Side-chain swaps in a nanobody against SpaK

The target was the surface presentation of antigens protein SpaK from Shigella sonnei.

Target sequence: MSNINLVQLVRDSLFTIGCPPSIITDLDSHSAITISLDSMPAINIALVNEQVMLWANFDAPSDVKLQSSAYNILNLMLMNFSYSINELVELHRSDEYLQLRVVIKDDYVHDGIVFAEILHEFYQRMEILNEVL

Starting nanobody, numbered sequentially rather than by an antibody scheme: EVQLVESGGGLVQPGGSLTLSCAASGSTYSIFVMAWYRQAPGKKRELVAEIRLSGRTNYMDSVKGRFTISRDNAKNSVYLQMNSLRAEDTAVYYCAARTFRFGERSYDHWGQGTLVTVSS

Predicted starting complex, target first:
Amino acid sequence: MSNINLVQLVRDSLFTIGCPPSIITDLDSHSAITISLDSMPAINIALVNEQVMLWANFDAPSDVKLQSSAYNILNLMLMNFSYSINELVELHRSDEYLQLRVVIKDDYVHDGIVFAEILHEFYQRMEILNEVL
Amino acid sequence: EVQLVESGGGLVQPGGSLTLSCAASGSTYSIFVMAWYRQAPGKKRELVAEIRLSGRTNYMDSVKGRFTISRDNAKNSVYLQMNSLRAEDTAVYYCAARTFRFGERSYDHWGQGTLVTVSS
């Protein structure tokens, strides 16, 4: 497992995107880094079991809404995500949240330009989910 | 406002080569993806090749090994080198660019298209 400076990776990624680093919260190395967004859940980034994980927590939909959106959600979840360790973005459900989650391959966590592309693709998946819920 | 200007289309014989160019101007955001699409008469527009800011590429199967996409990030330009051209490559080729910024909808910007005709 390579050493990862997650804060610097995220800062370099935001510089590539052209976002000010002030949208990042919690810069100590023991907590998730949060990218705050206006009309969507925050993107959370952390080292979990020495791997970089991204996740976003959407408000859990009603069962009726989930049923009516199921086909569109399935199509979203079947899209390949080449940056992740299992080639997919995962969906996890709890009482409060429907969570979009991905664990990133070590190959892609050392270059801010590549990580900016990962944030771009994860955000696109969030946009799709936001539209169908 | 992003503007895309294509050039390099024309008439070419089967087996020939052609290079398409596209320059983007007017973007205040990084152009994360630049791409070439094509549309033949009566067909759906289809992705031919794309290239990311990092240089990572993706190609449709029928053009792999024959077409090469490249970009010049300093000039915000993308190029499509087309070799071993076939009649089925005849189409209007469109340049596309996708900008990215958190909090804004992602959307594609399109050029006007350039015609490539592969004919004896």

All structures and outcomes here were predicted by computation, and none was tested in an experiment.

The first candidate combined L53M in CDR2 with F100S and R101L in CDR3. Leu53 had contacted target Ile113 and Glu117, Phe100 had rested against target Ile17, Leu119, His120 and Tyr123, and Arg101 had grazed Ile17. Predicted affinity decreased, so the starting design remained the current lead. Met53 and Leu101 both found packing partners, including target Ile17, but Ser100 made no lasting contact. Losing the aromatic ring was a likely cost, although that swap was not isolated.

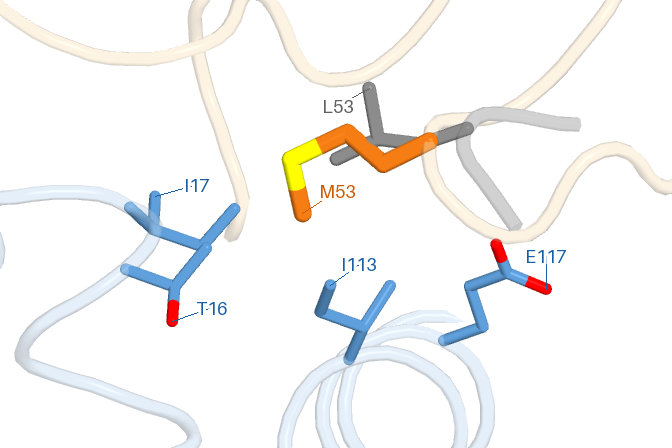
L53M near target Thr16, Ile17, Ile113 and Glu117, with the old side chain gray, the new one orange and target residues blue. Each close-up shows one of several predicted models, with close polar atoms joined by dashes; the description keeps to bonds found in a majority of the models.

F102I replaced a ring nestled among target Leu14, Ile17, Cys19, Ile35, Leu37, Ile43, Leu119 and Tyr123. This candidate ranked worse and was dropped. Ile102 reached target Ile23 but lost Leu14, Cys19, Leu37 and Ile43. Isoleucine branches close to the backbone, a shape that may have fitted this hydrophobic pocket poorly.

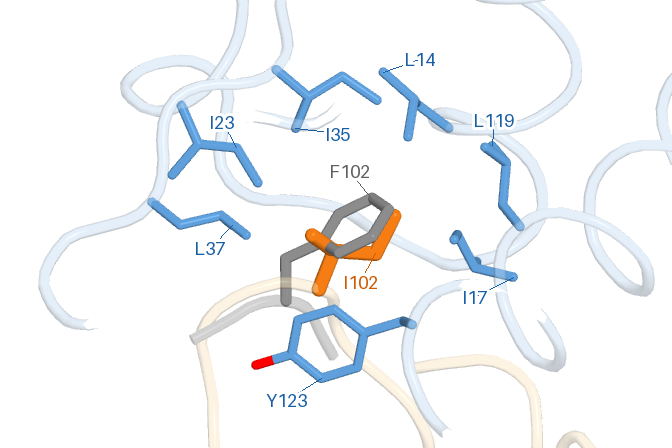
F102I among target Leu14, Ile17, Ile23, Ile35, Leu37 and Tyr123.

R105K altered the binder residue that formed a salt bridge with target Glu131. Predicted affinity was essentially unchanged, and arginine was retained. Lys105 made the same bridge, suggesting that either positive side chain could serve.

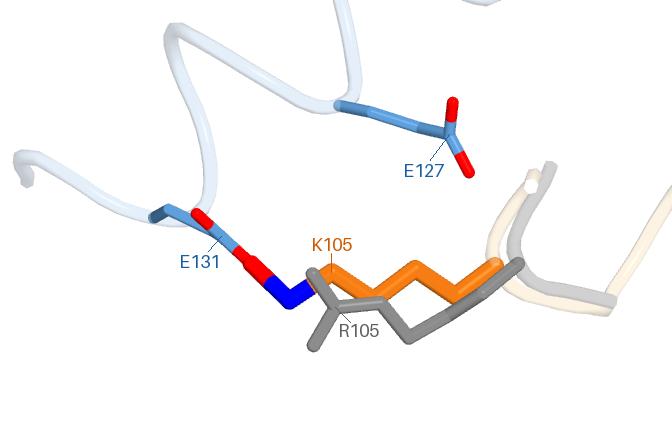
R105K beside target Glu127 and Glu131.

The next candidate carried S54N, F100T and F102W. Ser54 had hydrogen-bonded to target Glu117 through both backbone and side chain, while the phenylalanines had covered the target's hydrophobic surface around Ile17, Leu119 and Tyr123. It ranked far worse and was discarded. No reliable binding arrangement emerged, so contacts could not explain the result. Removing one ring while enlarging another may have spoiled the fit of CDR3.

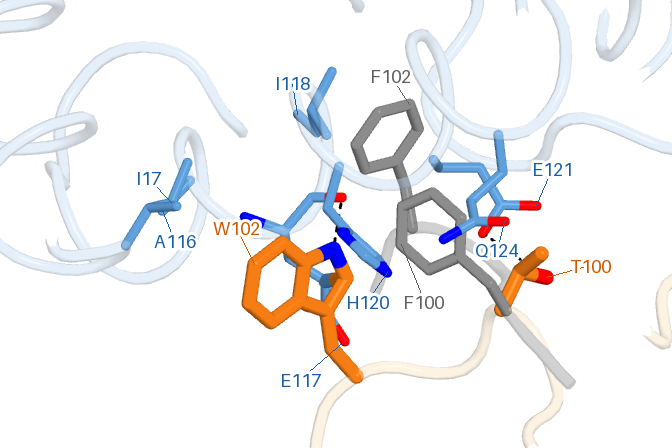
F102W and F100T, with the old binder overlaid on the new pose, near target Ile17, Glu117, His120 and Gln124.

In CDR1, F32V shortened a side chain lying against target Ile17, Ala116, Glu117 and His120. The modelled interaction got slightly weaker, and the swap was not kept. Val32 only brushed His120, probably because it was too short to reach along the target helix.

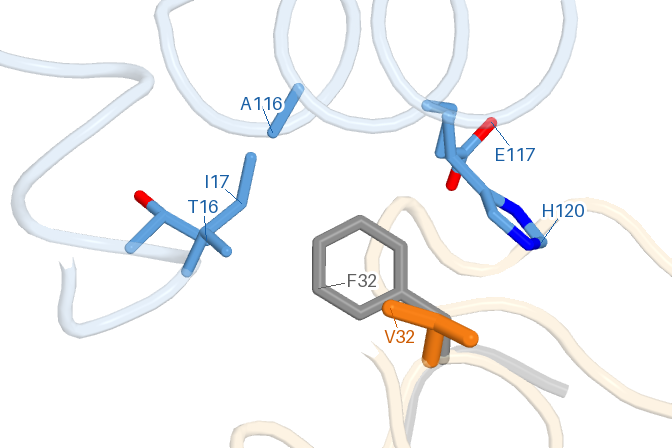
F32V facing target Ile17, Ala116, Glu117 and His120.

G103W added a large side chain where the binder's backbone had hydrogen-bonded to target Tyr123. Predicted affinity decreased sharply, and glycine stayed. The complex could not be modelled with confidence, leaving the cause uncertain. Tryptophan may have crowded the interface or prevented a loop shape that glycine allowed.

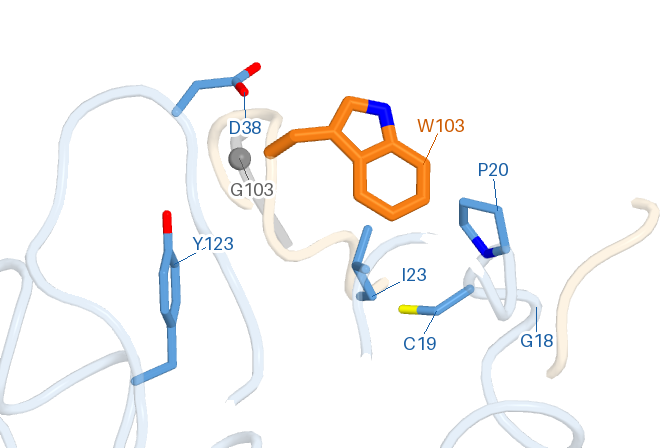
G103W near target Cys19, Pro20, Asp38 and Tyr123.

T28I, R105S and Y107S came together. Of the old residues, only Arg105 had a steady contact, its bridge to target Glu131. The candidate ranked worse than the starting design, still the current lead. Ser105 merely grazed target Glu127, while Ile28 and Ser107 found no stable partner. The lost charge pair was a plausible cause, though indirect effects of the other swaps were also possible.

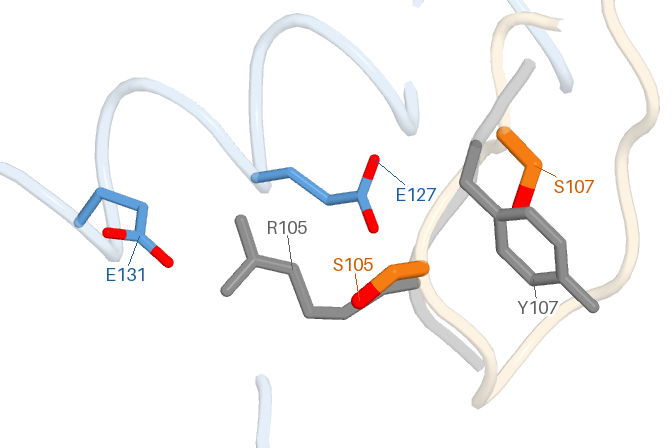
R105S and Y107S with target Glu127 and Glu131.

Another candidate combined S30V, R52K and S106I. Ser30 had hydrogen-bonded to the backbone of target Thr16, Arg52 had lain against target Glu117 and formed a salt bridge with Glu121, and the Ser106 backbone had bonded to target Glu127. Predicted affinity increased greatly, and this became the current lead. Lys52 preserved arginine's contacts and added a hydrogen bond to target Tyr83. Ile106 kept the backbone bond while packing against target Tyr123 and Gln124, whereas Val30 made only light contact. The added bonding and nonpolar packing probably outweighed the lost Ser30 bond, but no single swap could be credited.

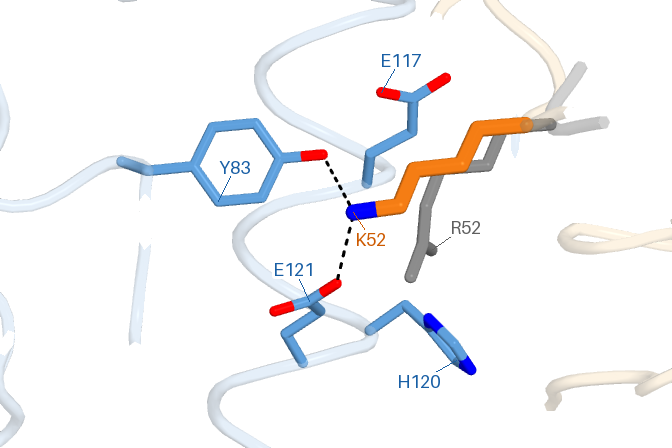
R52K among target Tyr83, Glu117, His120 and Glu121.

R56V, F102L and G103S were then made on that background. Arg56 had contacted target Ser82, Tyr83 and Tyr108, Phe102 had filled the hydrophobic pocket, and Gly103 had bonded to target Tyr123. The modelled interaction became much weaker, and the swaps were dropped. Val56 had no steady partner, Leu102 touched less of the pocket, and Ser103 bonded to the backbone of target Asp38 instead. Losing arginine's reach or rearranging the loop at position 103 could have contributed, but the effects were inseparable.

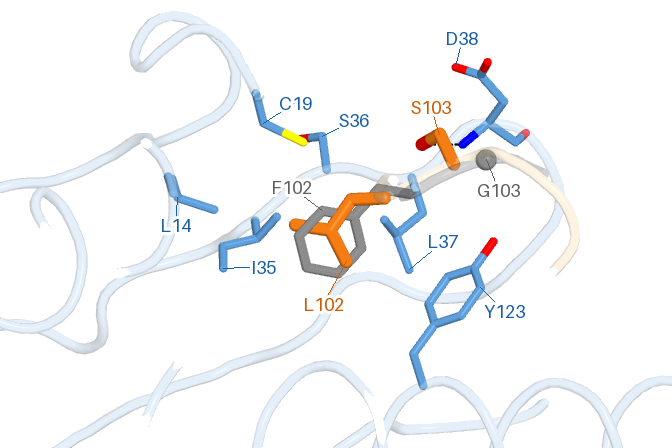
F102L and G103S near target Cys19, Ile35, Leu37, Asp38 and Tyr123.

V30A, F100L and R101K followed. Val30 had brushed target Thr16 and Ile17, Phe100 had covered target Ile17, Leu119, His120 and Tyr123, and Arg101 had hydrogen-bonded to the backbone of target Gly18. This candidate ranked far worse, leaving the current lead in place. Ala30 gained a backbone bond to Ile17, but Leu100 missed Leu119 and Lys101 lost the Gly18 bond. A looser hold by CDR3 seemed the likeliest explanation.

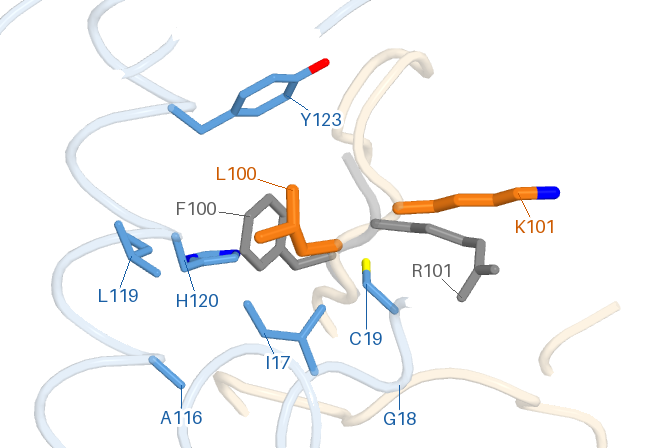
F100L and R101K beside target Ile17, Gly18, Leu119, His120 and Tyr123.

The next swaps were T28S, V33I and F102L. Thr28 had no steady contact, Val33 had grazed target His120, and Phe102 had sat in the pocket. Predicted affinity increased slightly, and all three entered the current lead. Ser28 and Ile33 behaved much like their predecessors, while Leu102 retained only target Ile17, Cys19, Ile35 and Tyr123. These contacts did not explain the gain. Leucine was evidently tolerated here, which suggested that R56V or G103S had contributed to the earlier decline alongside F102L.

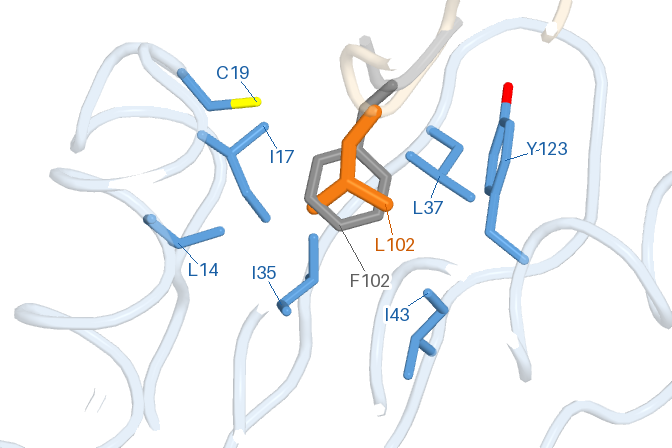
F102L among target Leu14, Ile17, Cys19, Ile35, Leu37 and Tyr123.

L53Y, F100L and E104L were combined next. Leu53 had contacted target Ile113 and Glu117, Phe100 had bridged target Ile17 and the helix around His120, and the Glu104 backbone had bonded to target Tyr123. The candidate ranked far worse and was set aside. Its placement on the target was too uncertain to interpret, although it continued the pattern of poorer predictions whenever Phe100 was replaced.

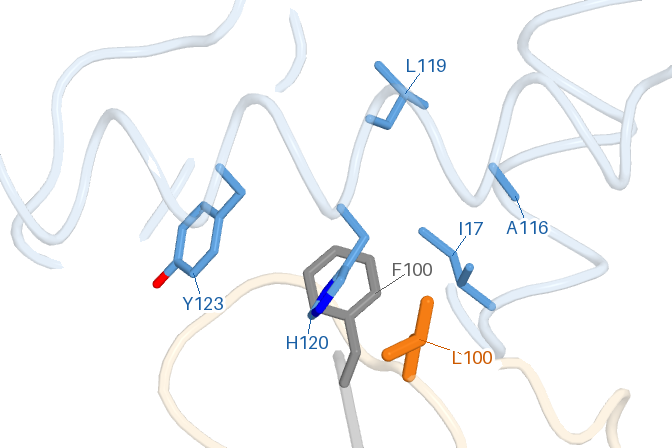
F100L near target Ile17, Leu119, His120 and Tyr123.

Another candidate carried V30A, F32M and I106T. Val30 had lightly touched target Thr16 and Ile17, Phe32 had lain against target Ile17, Ala116, Glu117 and His120, and Ile106 had contacted target Tyr123, Gln124 and Glu127. It ranked about level with the current lead and was not adopted. Met32 kept the ring's partners, and Ala30 packed against Ile17. Thr106 added a hydrogen bond to Glu127 but gave up packing against Gln124 and Glu127. Gains and losses may have cancelled.

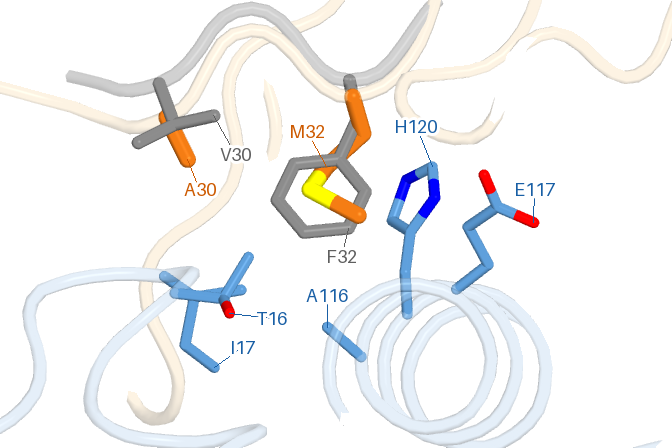
F32M and V30A facing target Thr16, Ile17, Ala116, Glu117 and His120.

F32M was then made alone, replacing the same ring between target Ile17 and the helix. The modelled interaction got stronger, making this the current lead. Met32 held target Ala116, Glu117 and His120 while losing Ile17, and binder Ile33 now settled against His120. Long, flexible methionine may have supplied the reach that valine lacked while letting its neighbor approach. The result also implied that V30A and I106T together had offset this benefit.

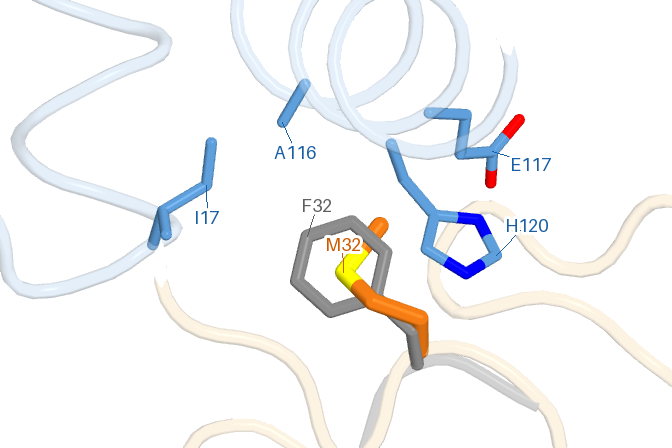
F32M beside target Ile17, Ala116, Glu117 and His120.

M32Y, E104L and R105H came next. Met32 had rested on target Ala116, Glu117 and His120, the Glu104 backbone had bonded to target Tyr123, and Arg105 by now only grazed target Glu127. Predicted affinity decreased greatly, and the swaps were rejected. Tyr32 and Leu104 preserved the old contacts, and Tyr32 and His105 even added hydrogen bonds. Elsewhere, however, binder Ile33, Leu53 and Arg56 lost interactions with target His120, Glu117 and Tyr108, respectively. The rigid tyrosine may have displaced its neighbors, though the contacts did not clearly account for so large a decline.

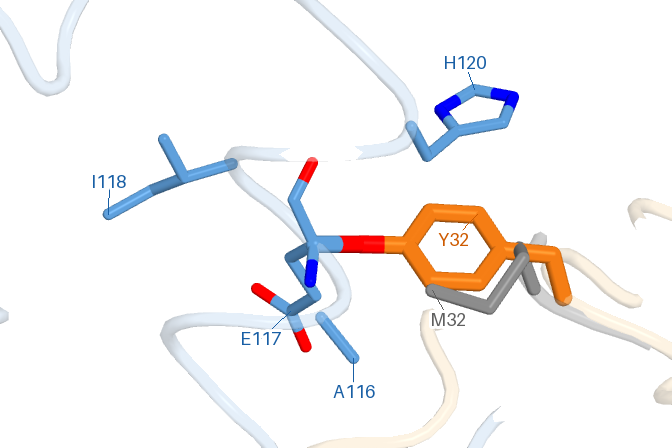
M32Y near target Ala116, Glu117, Ile118 and His120.

The best design overall carried T28S, S30V, F32M, V33I, R52K, F102L and S106I. It ranked far better than the start, and its interface was predicted with confidence.

Final sequence: EVQLVESGGGLVQPGGSLTLSCAASGSSYVIMIMAWYRQAPGKKRELVAEIKLSGRTNYMDSVKGRFTISRDNAKNSVYLQMNSLRAEDTAVYYCAARTFRLGERIYDHWGQGTLVTVSS

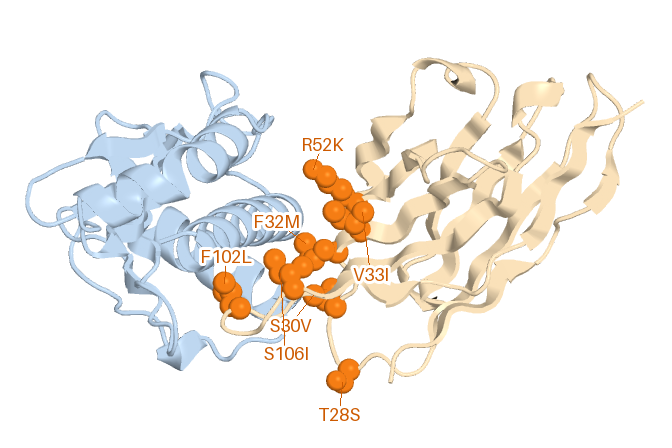
The whole final complex, with the target pale blue, the binder pale orange and side chains that differ from the start as orange spheres.

Against SpaK, the predictions favored a hydrophobic CDR3 around target Tyr123. This meant phenylalanine at binder position 100, leucine or phenylalanine at 102, glycine at 103 and, in the best combination, isoleucine at 106. In CDR1, they favored flexible methionine at 32, with Ile33 beside it on target His120. In CDR2, the best design paired Lys52 with target Glu121 and Tyr83, held target Glu117 through Ser54 and the Leu53 backbone, and laid Arg56 against target Tyr108. Single swaps argued against valine at 32, isoleucine at 102 and especially tryptophan at 103. Combined swaps argued, less directly, against replacing Phe100 or removing the positive side chains at 56 and 105. Added hydrogen bonds did not reliably raise predicted affinity when the surrounding packing was lost.